An antibody Fv modelled against a heavy-metal-associated domain protein

The starting design is an antibody Fv, a pair of heavy-chain and light-chain variable domains, set against a heavy-metal-associated domain-containing protein from Thermaceae. All structures and changes in binding described here come from the scoring of predicted complexes, with nothing measured at the bench. Residues are numbered sequentially along each chain, without an antibody numbering scheme.

The target: MIRHEEPFGYLAQDHKPLDLKVLWASSTARLAVRGIGCVNCEARVHNALLALDGVSLVKVFRWEKIALVAFDSARLTPDRLVAAVHSAVNEPSRCYQAEVTEVRPARETLKIVGGEVQWCWPNSTPQESQEVWS

The starting design: VH: EVQLVQSGAELKKPGESLKISCKASGYSLTDDSIVWVRQMPGEGLEWMGSISLSDSDARYSLSFEGRVTFSVDKSTTTAYLQWSSLKVSDSAIYYCARDPGSGTYELYLGPWGQGTLVTVSS VL: DIVMTQSPSSLSASVGDRVTITCRASQSVYEFLNWYQQKPGKAPKVLIYAADELKSGIPSRFSGSGSGSHFTLTISSLQPEDFATYYCQEDLTYPPLTFGQGTKVEIK

Backbone model:
């Protein structure tokens, strides 16, 4: 038996091309998420949200238990984001939970610093984890 | 079809309170905001802040924070701008404007209300 | 905060003239720049959004150009109804929204 303390594989986070015009016309949702205890859980939730047609940007903050999502409110409701998180599981016994806590226009929650889009949520921007397991 | 109608001109004395209104009509409001803009006599346009029509979340410029209050009556789709104690330096025209939240690439202020002239003199 | 600087502050022109107004941002605003016209005693109205998009119903003599930190509004043949004050406004950062100081176009 191969006894491995390490995961046998890391799920990569998916990407979409970023279009600033689309992004600035978007809504952004702040989700409280539960059940995301590992890097692969983070990536599954990230990828499930990003796979929705009309989602342009996603960031999952595993330690803070928050997901931030930019989406086209003409094509998606916040309930669809919650449903995507719920369906992101890879095992019948695992359960991810999500709740939309706030929705704001993208112009209020995003900024460009040094040519890069960054989340800047009013009153409380989650900190990116400095910890990468390796 | 969308209109913003503001309350009429006001003549006030320093120290008095004032609440002016901006009523939105002909309009289904989702995540739009009402923006308040001050224009002092002979001067340019100055952003005062905004308030979300859906959740009443208000954002103020640093120059106006603590000096004015924004509010919304959702049942009448009416935004309000309020002073607790007017100063002579508050004499200006005050505009409201629609600011789209999301769902459009036409990101600009409009339509605008007709403006409310506020004159504060002793 | 982004500072928007218009030039000139005022200009005098005749009907039929070509008029160019510039707007400079203190940092790149990409294409997120709007132009408004304001006549005395009236609310502003948008002419151009996203740097170069003409608002529906605005005469084609108005055009916008530029990106990043340098923008121009051009009136190809000035009409009597175009004597007004013009403002640029960035829509990249929120809050605050930032207007230029305005350019008054007067009859010569």
């Amino acid at each position: 038996m191969i006894r491995h303390e390490e995961p046998f594989g890391y799920l990569a986070q998916d990407h979409k091309p970023l279009d600033l015009k689309v992004l600035w016309a978007s809504s952004t949702a702040r989700l409280a998420v539960r059940g995301i205890g590992c890097v692969n859980c983070e990536a599954r939730v990230h990828n499930a949200l990003l796979a929705l047609d009309g989602v342009s940007l996603v960031k999952v903050f595993r330690w803070e238990k928050i997901a931030l999502v930019a989406f086209d409110s003409a094509r998606l409701t916040p309930d669809r984001l919650v449903a995507a998180v719920h369906s992101a599981v890879n095992e019948p016994s695992r359960c991810y939970q999500a709740e939309v806590t706030e929705v704001r226009p993208a112009r209020e929650t995003l900024k460009i610093v040094g040519g890069e889009v960054q989340w800047c949520w009013p009153n409380s921007t989650p900190q990116e984890s400095q910890e990468v397991w390796s | 079809e969308v209109q913003l109608v503001q309350s009429g001109a006001e003549l006030k004395k320093p120290g008095e309170s004032l609440k002016i209104s901006c009523k939105a009509s002909g309009y289904s409001l989702t995540d739009d905001s009402i923006v308040w803009v001050r224009q002092m006599p002979g001067e340019g346009l100055e952003w005062m802040g905004s308030i979300s029509l859906s959740d009443s979340d208000a954002r103020y410029s640093l120059s106006f924070e603590g000096r004015v209050t924004f509010s919304v009556d959702k049942s009448t789709t009416t935004a309000y701008l309020q002073w607790s104690s007017l100063k002579v330096s508050d004499s200006a025209i005050y505009y409201c404007a629609r600011d789209p939240g999301s769902g459009t690439y036409e990101l600009y202020l409009g339509p605008w209300g007709q403006g409310t002239l506020v004159t504060v003199s002793s | 905060d982004i500072v928007m600087t218009q030039s000139p502050s005022s200009l005098s022109a005749s009907v039929g003239d070509r008029v160019t107004i510039t707007c400079r941002a203190s940092q790149s605003v990409y294409e997120f720049l709007n132009w408004y016209q304001q006549k005395p005693g009236k609310a502003p109205k948008v002419l151009i959004y996203a740097a170069d998009e003409l608002k529906s119903g605005i005469p084609s003599r108005f055009s916008g150009s530029g990106s990043g930190s340098h923008f121009t509004l051009t009136i190809s043949s000035l009409q009597p109804e175009d004597f007004a004050t013009y403002y640029c406004q960035e829509d990249l950062t929120y809050p605050p929204l930032t207007f230029g100081q305005g350019t008054k176009v007067e009859i010569k």

The Fv lies across two helical stretches of the target. On the first, target Leu20, Lys21, Val22, Trp24 and Ala25 meet light-chain CDR1 and CDR3 and heavy-chain CDR3. On the second, target Arg107 forms salt bridges with heavy-chain Asp99 and light-chain Asp91, while target Glu108 and the nearby strand residue Arg104 face charged side chains of heavy-chain CDR2. Each mutant is made from the best design so far, called the parent, and is compared with it.

The first mutant is light-chain Leu92→Lys. This CDR3 leucine rests against target Trp24 and hydrogen-bonds to it through the backbone. The mutant is inferior by the score, and the parent stays. No reliable binding pose emerges, so new contacts cannot be read, but a flexible, charged side chain is plausibly a poorer cover for the indole ring than leucine.

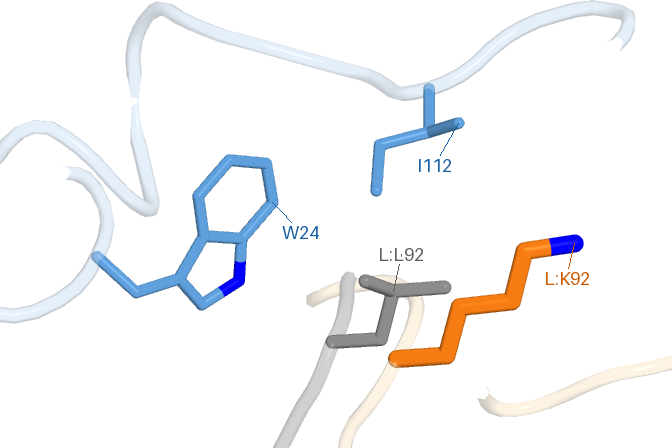
Light-chain Leu92→Lys beside target Trp24 and Ile112, with the old side chain in gray, the new one in orange and target residues in blue. Dashes in these pictures mark polar contacts in a single prediction; the text follows the consensus of the predictions, so the two can differ.

Heavy-chain Pro100→Ser alters a CDR3 residue whose backbone hydrogen-bonds to target Arg107. The calculation strongly disfavors it and cannot place the Fv with confidence. Serine offers the same backbone carbonyl, so the loss may lie in the proline ring, which restricts the shape of the loop.

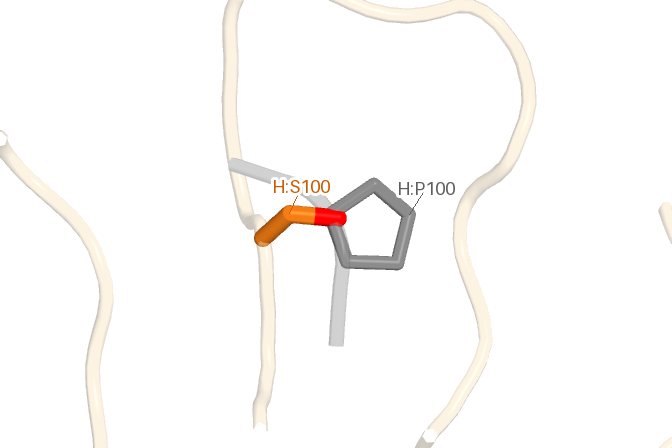
Heavy-chain Pro100→Ser, with no target residue near enough to be drawn.

In the same loop, heavy-chain Leu107→Gly removes a side chain that lies against both Trp24 and Arg107 of the target. The modelled interface deteriorates sharply, and the pose becomes uncertain. The leucine spans the two helical stretches, and glycine probably leaves a cavity there while loosening the loop.

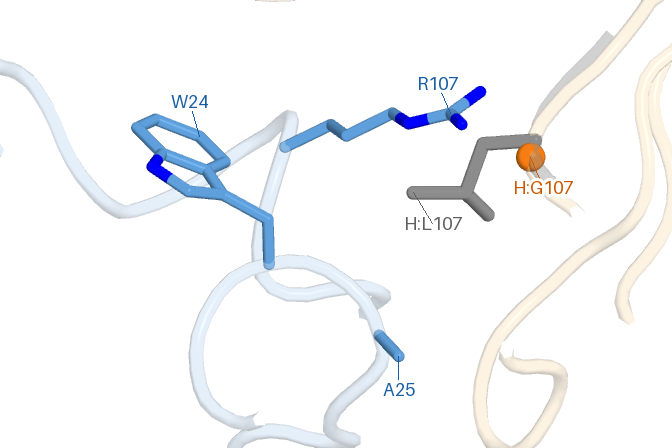
Heavy-chain Leu107→Gly with target Trp24, Ala25 and Arg107.

The next mutant combines heavy-chain Asp31→Phe/Ser102→Gln with light-chain Tyr30→Leu. In the parent, Asp31 of CDR1 grazes target Ser27 and Pro105, Ser102 packs against and hydrogen-bonds to target Ser27, and Tyr30 of light-chain CDR1 covers target Leu20 and Ile112. The combination is computed to be highly unfavorable. It yields no dependable pose, and the damage cannot be assigned to any one replacement.

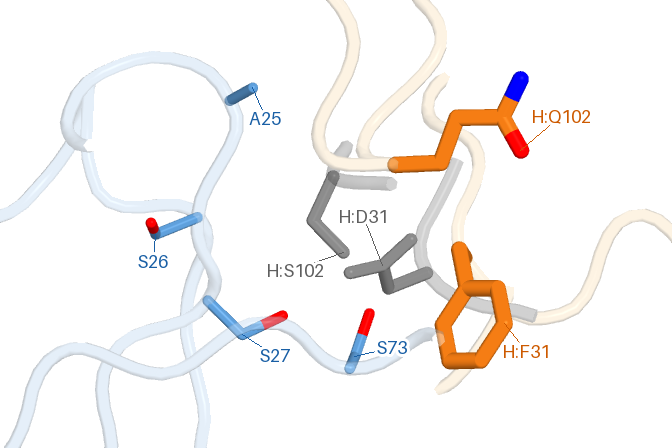
Heavy-chain Ser102→Gln/Asp31→Phe, laid onto the parent's pose, near target Ala25, Ser26, Ser27 and Ser73.

Light-chain Tyr30→Asn changes only the residue over target Leu20 and Ile112. This mutant is predicted to bind much more weakly, and its position on the target is unresolved. A short polar amide is presumably unable to shield two aliphatic side chains as the broad tyrosine ring does.

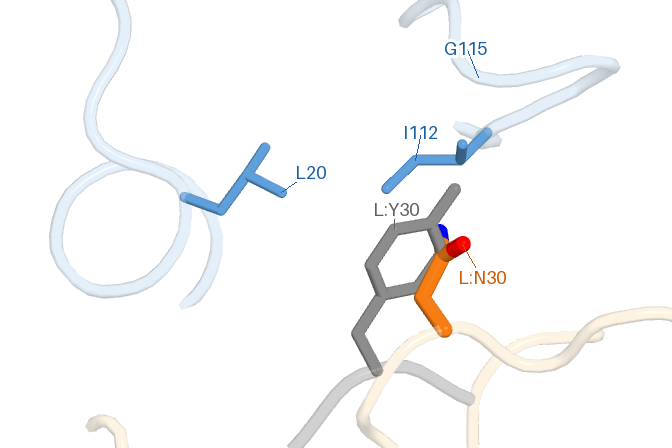
Light-chain Tyr30→Asn with target Leu20, Ile112 and Gly115.

Heavy-chain Ser54→Arg lengthens a CDR2 residue that has no consistent contact with the target. The modelled interface improves, and the mutant becomes the parent. Arg54 forms a salt bridge with target Glu108, although it also approaches the positive charge of target Arg104. The likely advantage is reach, since the long side chain finds polar partners that serine cannot.

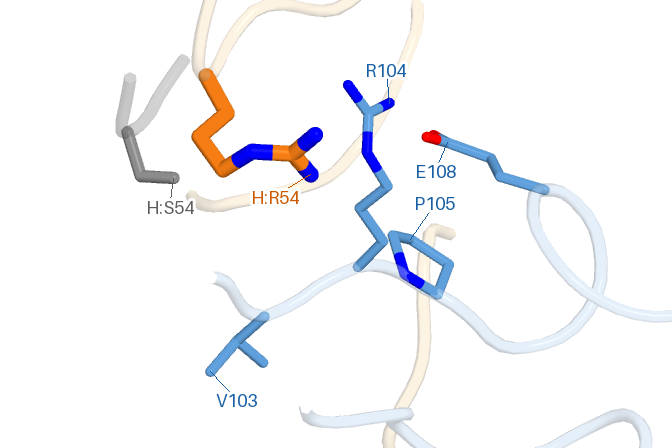
Heavy-chain Ser54→Arg with target Val103, Arg104, Pro105 and Glu108.

Heavy-chain Asp31→Asn/Tyr105→Leu is then joined with light-chain Leu92→Asp. Asp31 only brushes target Pro105, Tyr105 of CDR3 lies along target Lys21, Val22 and Ala25, and Leu92 sits on target Trp24. By the score the mutant is far inferior, and no trustworthy pose is found. A smaller side chain on the helix and a charge beside the tryptophan are both reasonable suspects, but their effects are not separated.

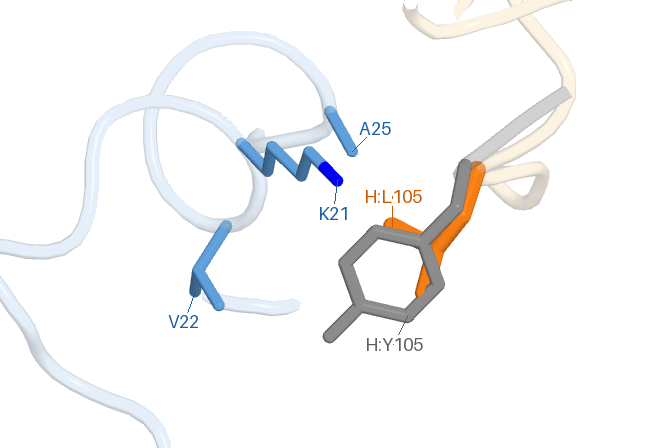
Heavy-chain Tyr105→Leu, superimposed on the parent's pose, with target Lys21, Val22 and Ala25.

Another mutant carries heavy-chain Thr104→Ile and light-chain Asp52→Pro/Leu92→Ile. Thr104 of CDR3 lightly touches target Ala25, Asp52 of CDR2 has no steady partner, and Leu92 again supplies the contact with target Trp24. The calculation disfavors this set by a wide margin. Each new residue nevertheless keeps the contacts of the old. Elsewhere, light-chain Asp91 gains packing against target Arg107 and heavy-chain Tyr105 loses its packing against target Lys21. These shifts do not readily explain so large a decline.

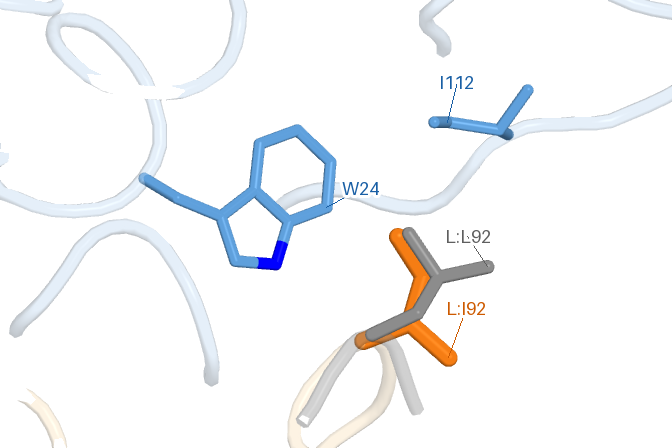
Light-chain Leu92→Ile with target Trp24 and Ile112.

Heavy-chain Pro100→Phe puts an aromatic residue where the backbone bonds to target Arg107. Predicted binding is weaker than the parent's. The hydrogen bond survives, but the ring finds no new partner, and light-chain Glu31 now lies near the like charge of target Asp19. With both a small and a large substitute faring poorly, proline seems to be valued for the loop conformation it supports.

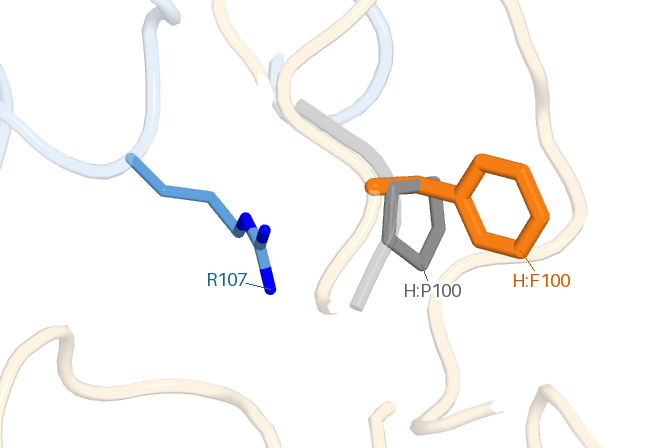
Heavy-chain Pro100→Phe with target Arg107.

Light-chain Asp91→Phe replaces a CDR3 residue that forms a salt bridge with target Arg107. The calculation favors the change, which is carried forward. Phe91 packs against the arginine in place of the ion pair. Arginine has a flat guanidinium group and an aliphatic stem, both suited to an aromatic neighbor. With heavy-chain Asp99 still supplying a countercharge, a ring may be more useful here than a further carboxylate, which is costly to strip of water.

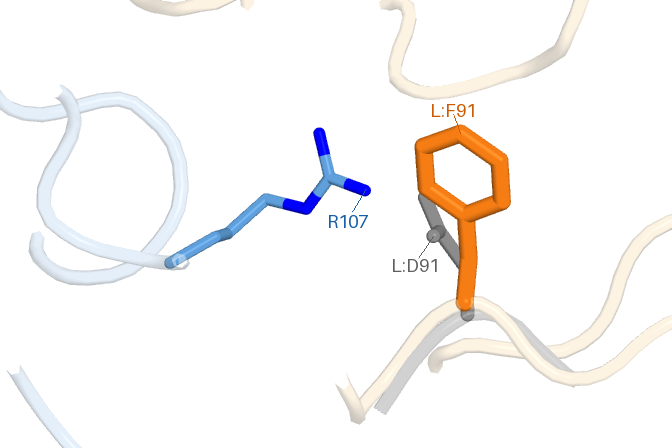
Light-chain Asp91→Phe with target Arg107.

Heavy-chain Gly101→Ile is next combined with light-chain Tyr30→Asp/Glu31→Asp. Gly101 of CDR3 just reaches target Pro105, Tyr30 covers target Leu20 and Ile112, and Glu31 leans on target Lys21. The result is computed to be very unfavorable. Ile101 packs against target Pro105 and Arg107 and makes a backbone hydrogen bond to the latter, light-chain Asp31 forms a salt bridge with target Lys21, and light-chain Leu92 picks up target Ile112. Light-chain Asp30, however, keeps only target Leu20. Also lost are the packing of heavy-chain Asp31 on target Pro105, the hydrogen bond from heavy-chain Ser102 to target Ser27, and a salt bridge between light-chain Glu53 and target Lys21. The new contacts appear not to repay the disturbance, whichever replacement causes it.

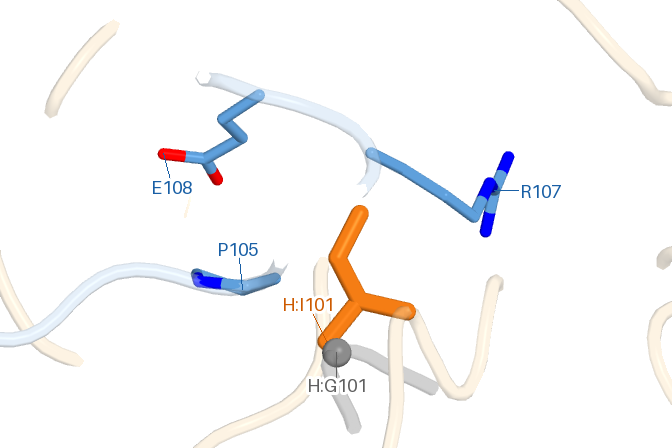
Heavy-chain Gly101→Ile with target Pro105, Arg107 and Glu108.

Heavy-chain Ser52→Pro/Asp55→Ser and light-chain Leu97→Glu are made together. In CDR2, Ser52 has no regular target contact and Asp55 skims target Arg104, while Leu97 of light-chain CDR3 is in marginal contact with target Arg107. The mutant is superior by the score and takes over as the parent. Pro52 now grazes target Glu108, Ser55 grazes target Arg104 and Glu108, and Glu97 has no steady contact. Such faint contacts do not account for the gain. A stiffer CDR2 with less negative charge near target Glu108 is one possibility, but no replacement is tested alone.

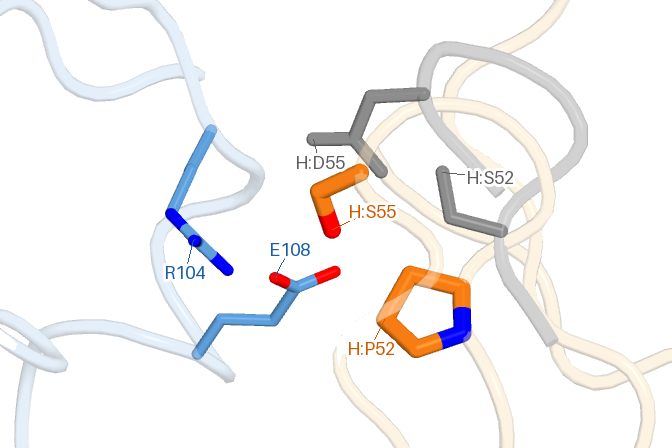
Heavy-chain Asp55→Ser/Ser52→Pro with target Arg104 and Glu108.

Heavy-chain Ser102→Met enlarges a residue that hydrogen-bonds to target Ser27 and packs against it and target Pro105. The modelled interface deteriorates. Methionine spreads over target Ser27, Val103, Arg104 and Pro105, but the hydrogen bond is gone. Heavy-chain Asp31 leaves target Pro105, and heavy-chain Asp57 no longer sits close to the like charge of target Glu108. A small hydroxyl probably fits this site better than added bulk.

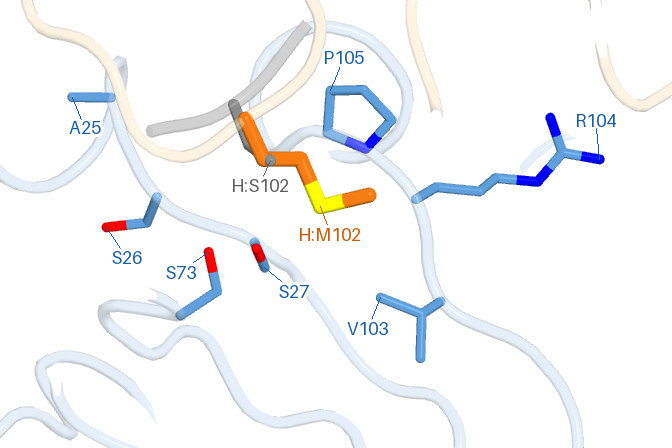
Heavy-chain Ser102→Met among target Ser27, Val103, Arg104 and Pro105.

Light-chain Tyr30→Phe/Phe91→Trp/Tyr94→Pro alters three aromatic residues. Tyr30 lies on target Leu20 and Ile112, Phe91 on target Arg107, and Tyr94 of CDR3 on target Arg107 and Glu108. The mutant is predicted to bind more weakly and is set aside. Trp91 still packs against the arginine, but Phe30 loses target Ile112, and Pro94 only brushes target Arg107 and Lys111. Light-chain Thr93 gains packing on target Lys111 and heavy-chain Pro52 on target Glu108, while heavy-chain Ser102 loses its packing on target Ser27 and some like-charge approaches in heavy-chain CDR2 disappear. Reduced coverage at positions 30 and 94 is a plausible cause, though neither is isolated.

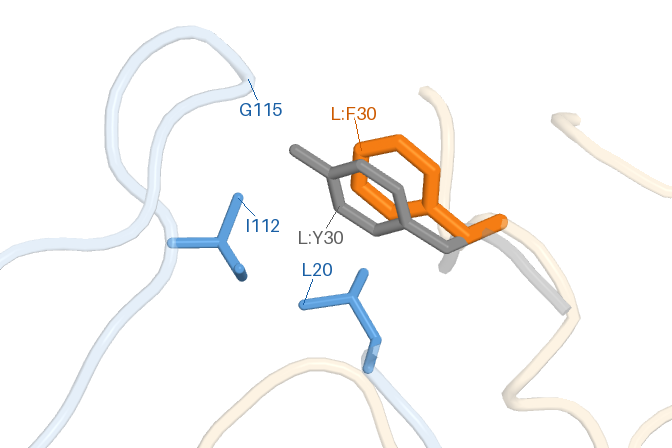
Light-chain Tyr30→Phe with target Leu20, Ile112 and Gly115.

The best design overall carries heavy-chain Ser52→Pro/Ser54→Arg/Asp55→Ser and light-chain Asp91→Phe/Leu97→Glu. It is far superior to the starting design by the score, and its interface is predicted with confidence. Heavy-chain Arg54 now hydrogen-bonds to the backbone of target Val103, so its earlier salt bridge is not a fixed feature.

Its sequence: VH: EVQLVQSGAELKKPGESLKISCKASGYSLTDDSIVWVRQMPGEGLEWMGSIPLRSSDARYSLSFEGRVTFSVDKSTTTAYLQWSSLKVSDSAIYYCARDPGSGTYELYLGPWGQGTLVTVSS VL: DIVMTQSPSSLSASVGDRVTITCRASQSVYEFLNWYQQKPGKAPKVLIYAADELKSGIPSRFSGSGSGSHFTLTISSLQPEDFATYYCQEFLTYPPETFGQGTKVEIK

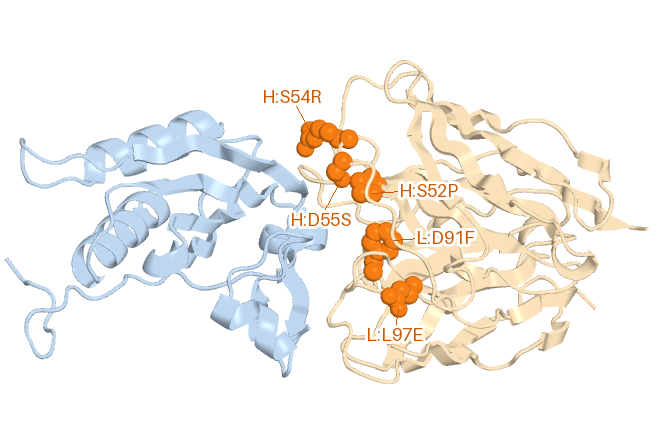
The whole final complex, with the target in pale blue, the Fv in pale orange and the side chains that differ from the start as orange spheres.

For this target, the predictions favor substantial nonpolar side chains over the Leu20–Ala25 helix. Light-chain Tyr30 covers target Leu20 and Ile112, heavy-chain Tyr105 lies along target Lys21, Val22 and Ala25, and light-chain Phe32 and Leu92 join heavy-chain Leu107 around target Trp24. Target Arg107 is best served by a mixed site, with a countercharge at heavy-chain Asp99, a backbone hydrogen bond from heavy-chain Pro100, and packing from heavy-chain Leu107 and light-chain Phe91 and Tyr94. At the edges, the models prefer a small hydroxyl at heavy-chain position 102 for target Ser27 and a long arginine at heavy-chain position 54, reaching toward target Val103 and Glu108. They weigh against shortening the side chains at light-chain position 30 or heavy-chain position 107, placing charge at light-chain position 92, replacing heavy-chain Pro100, or trading the hydrogen bond at heavy-chain position 102 for bulk.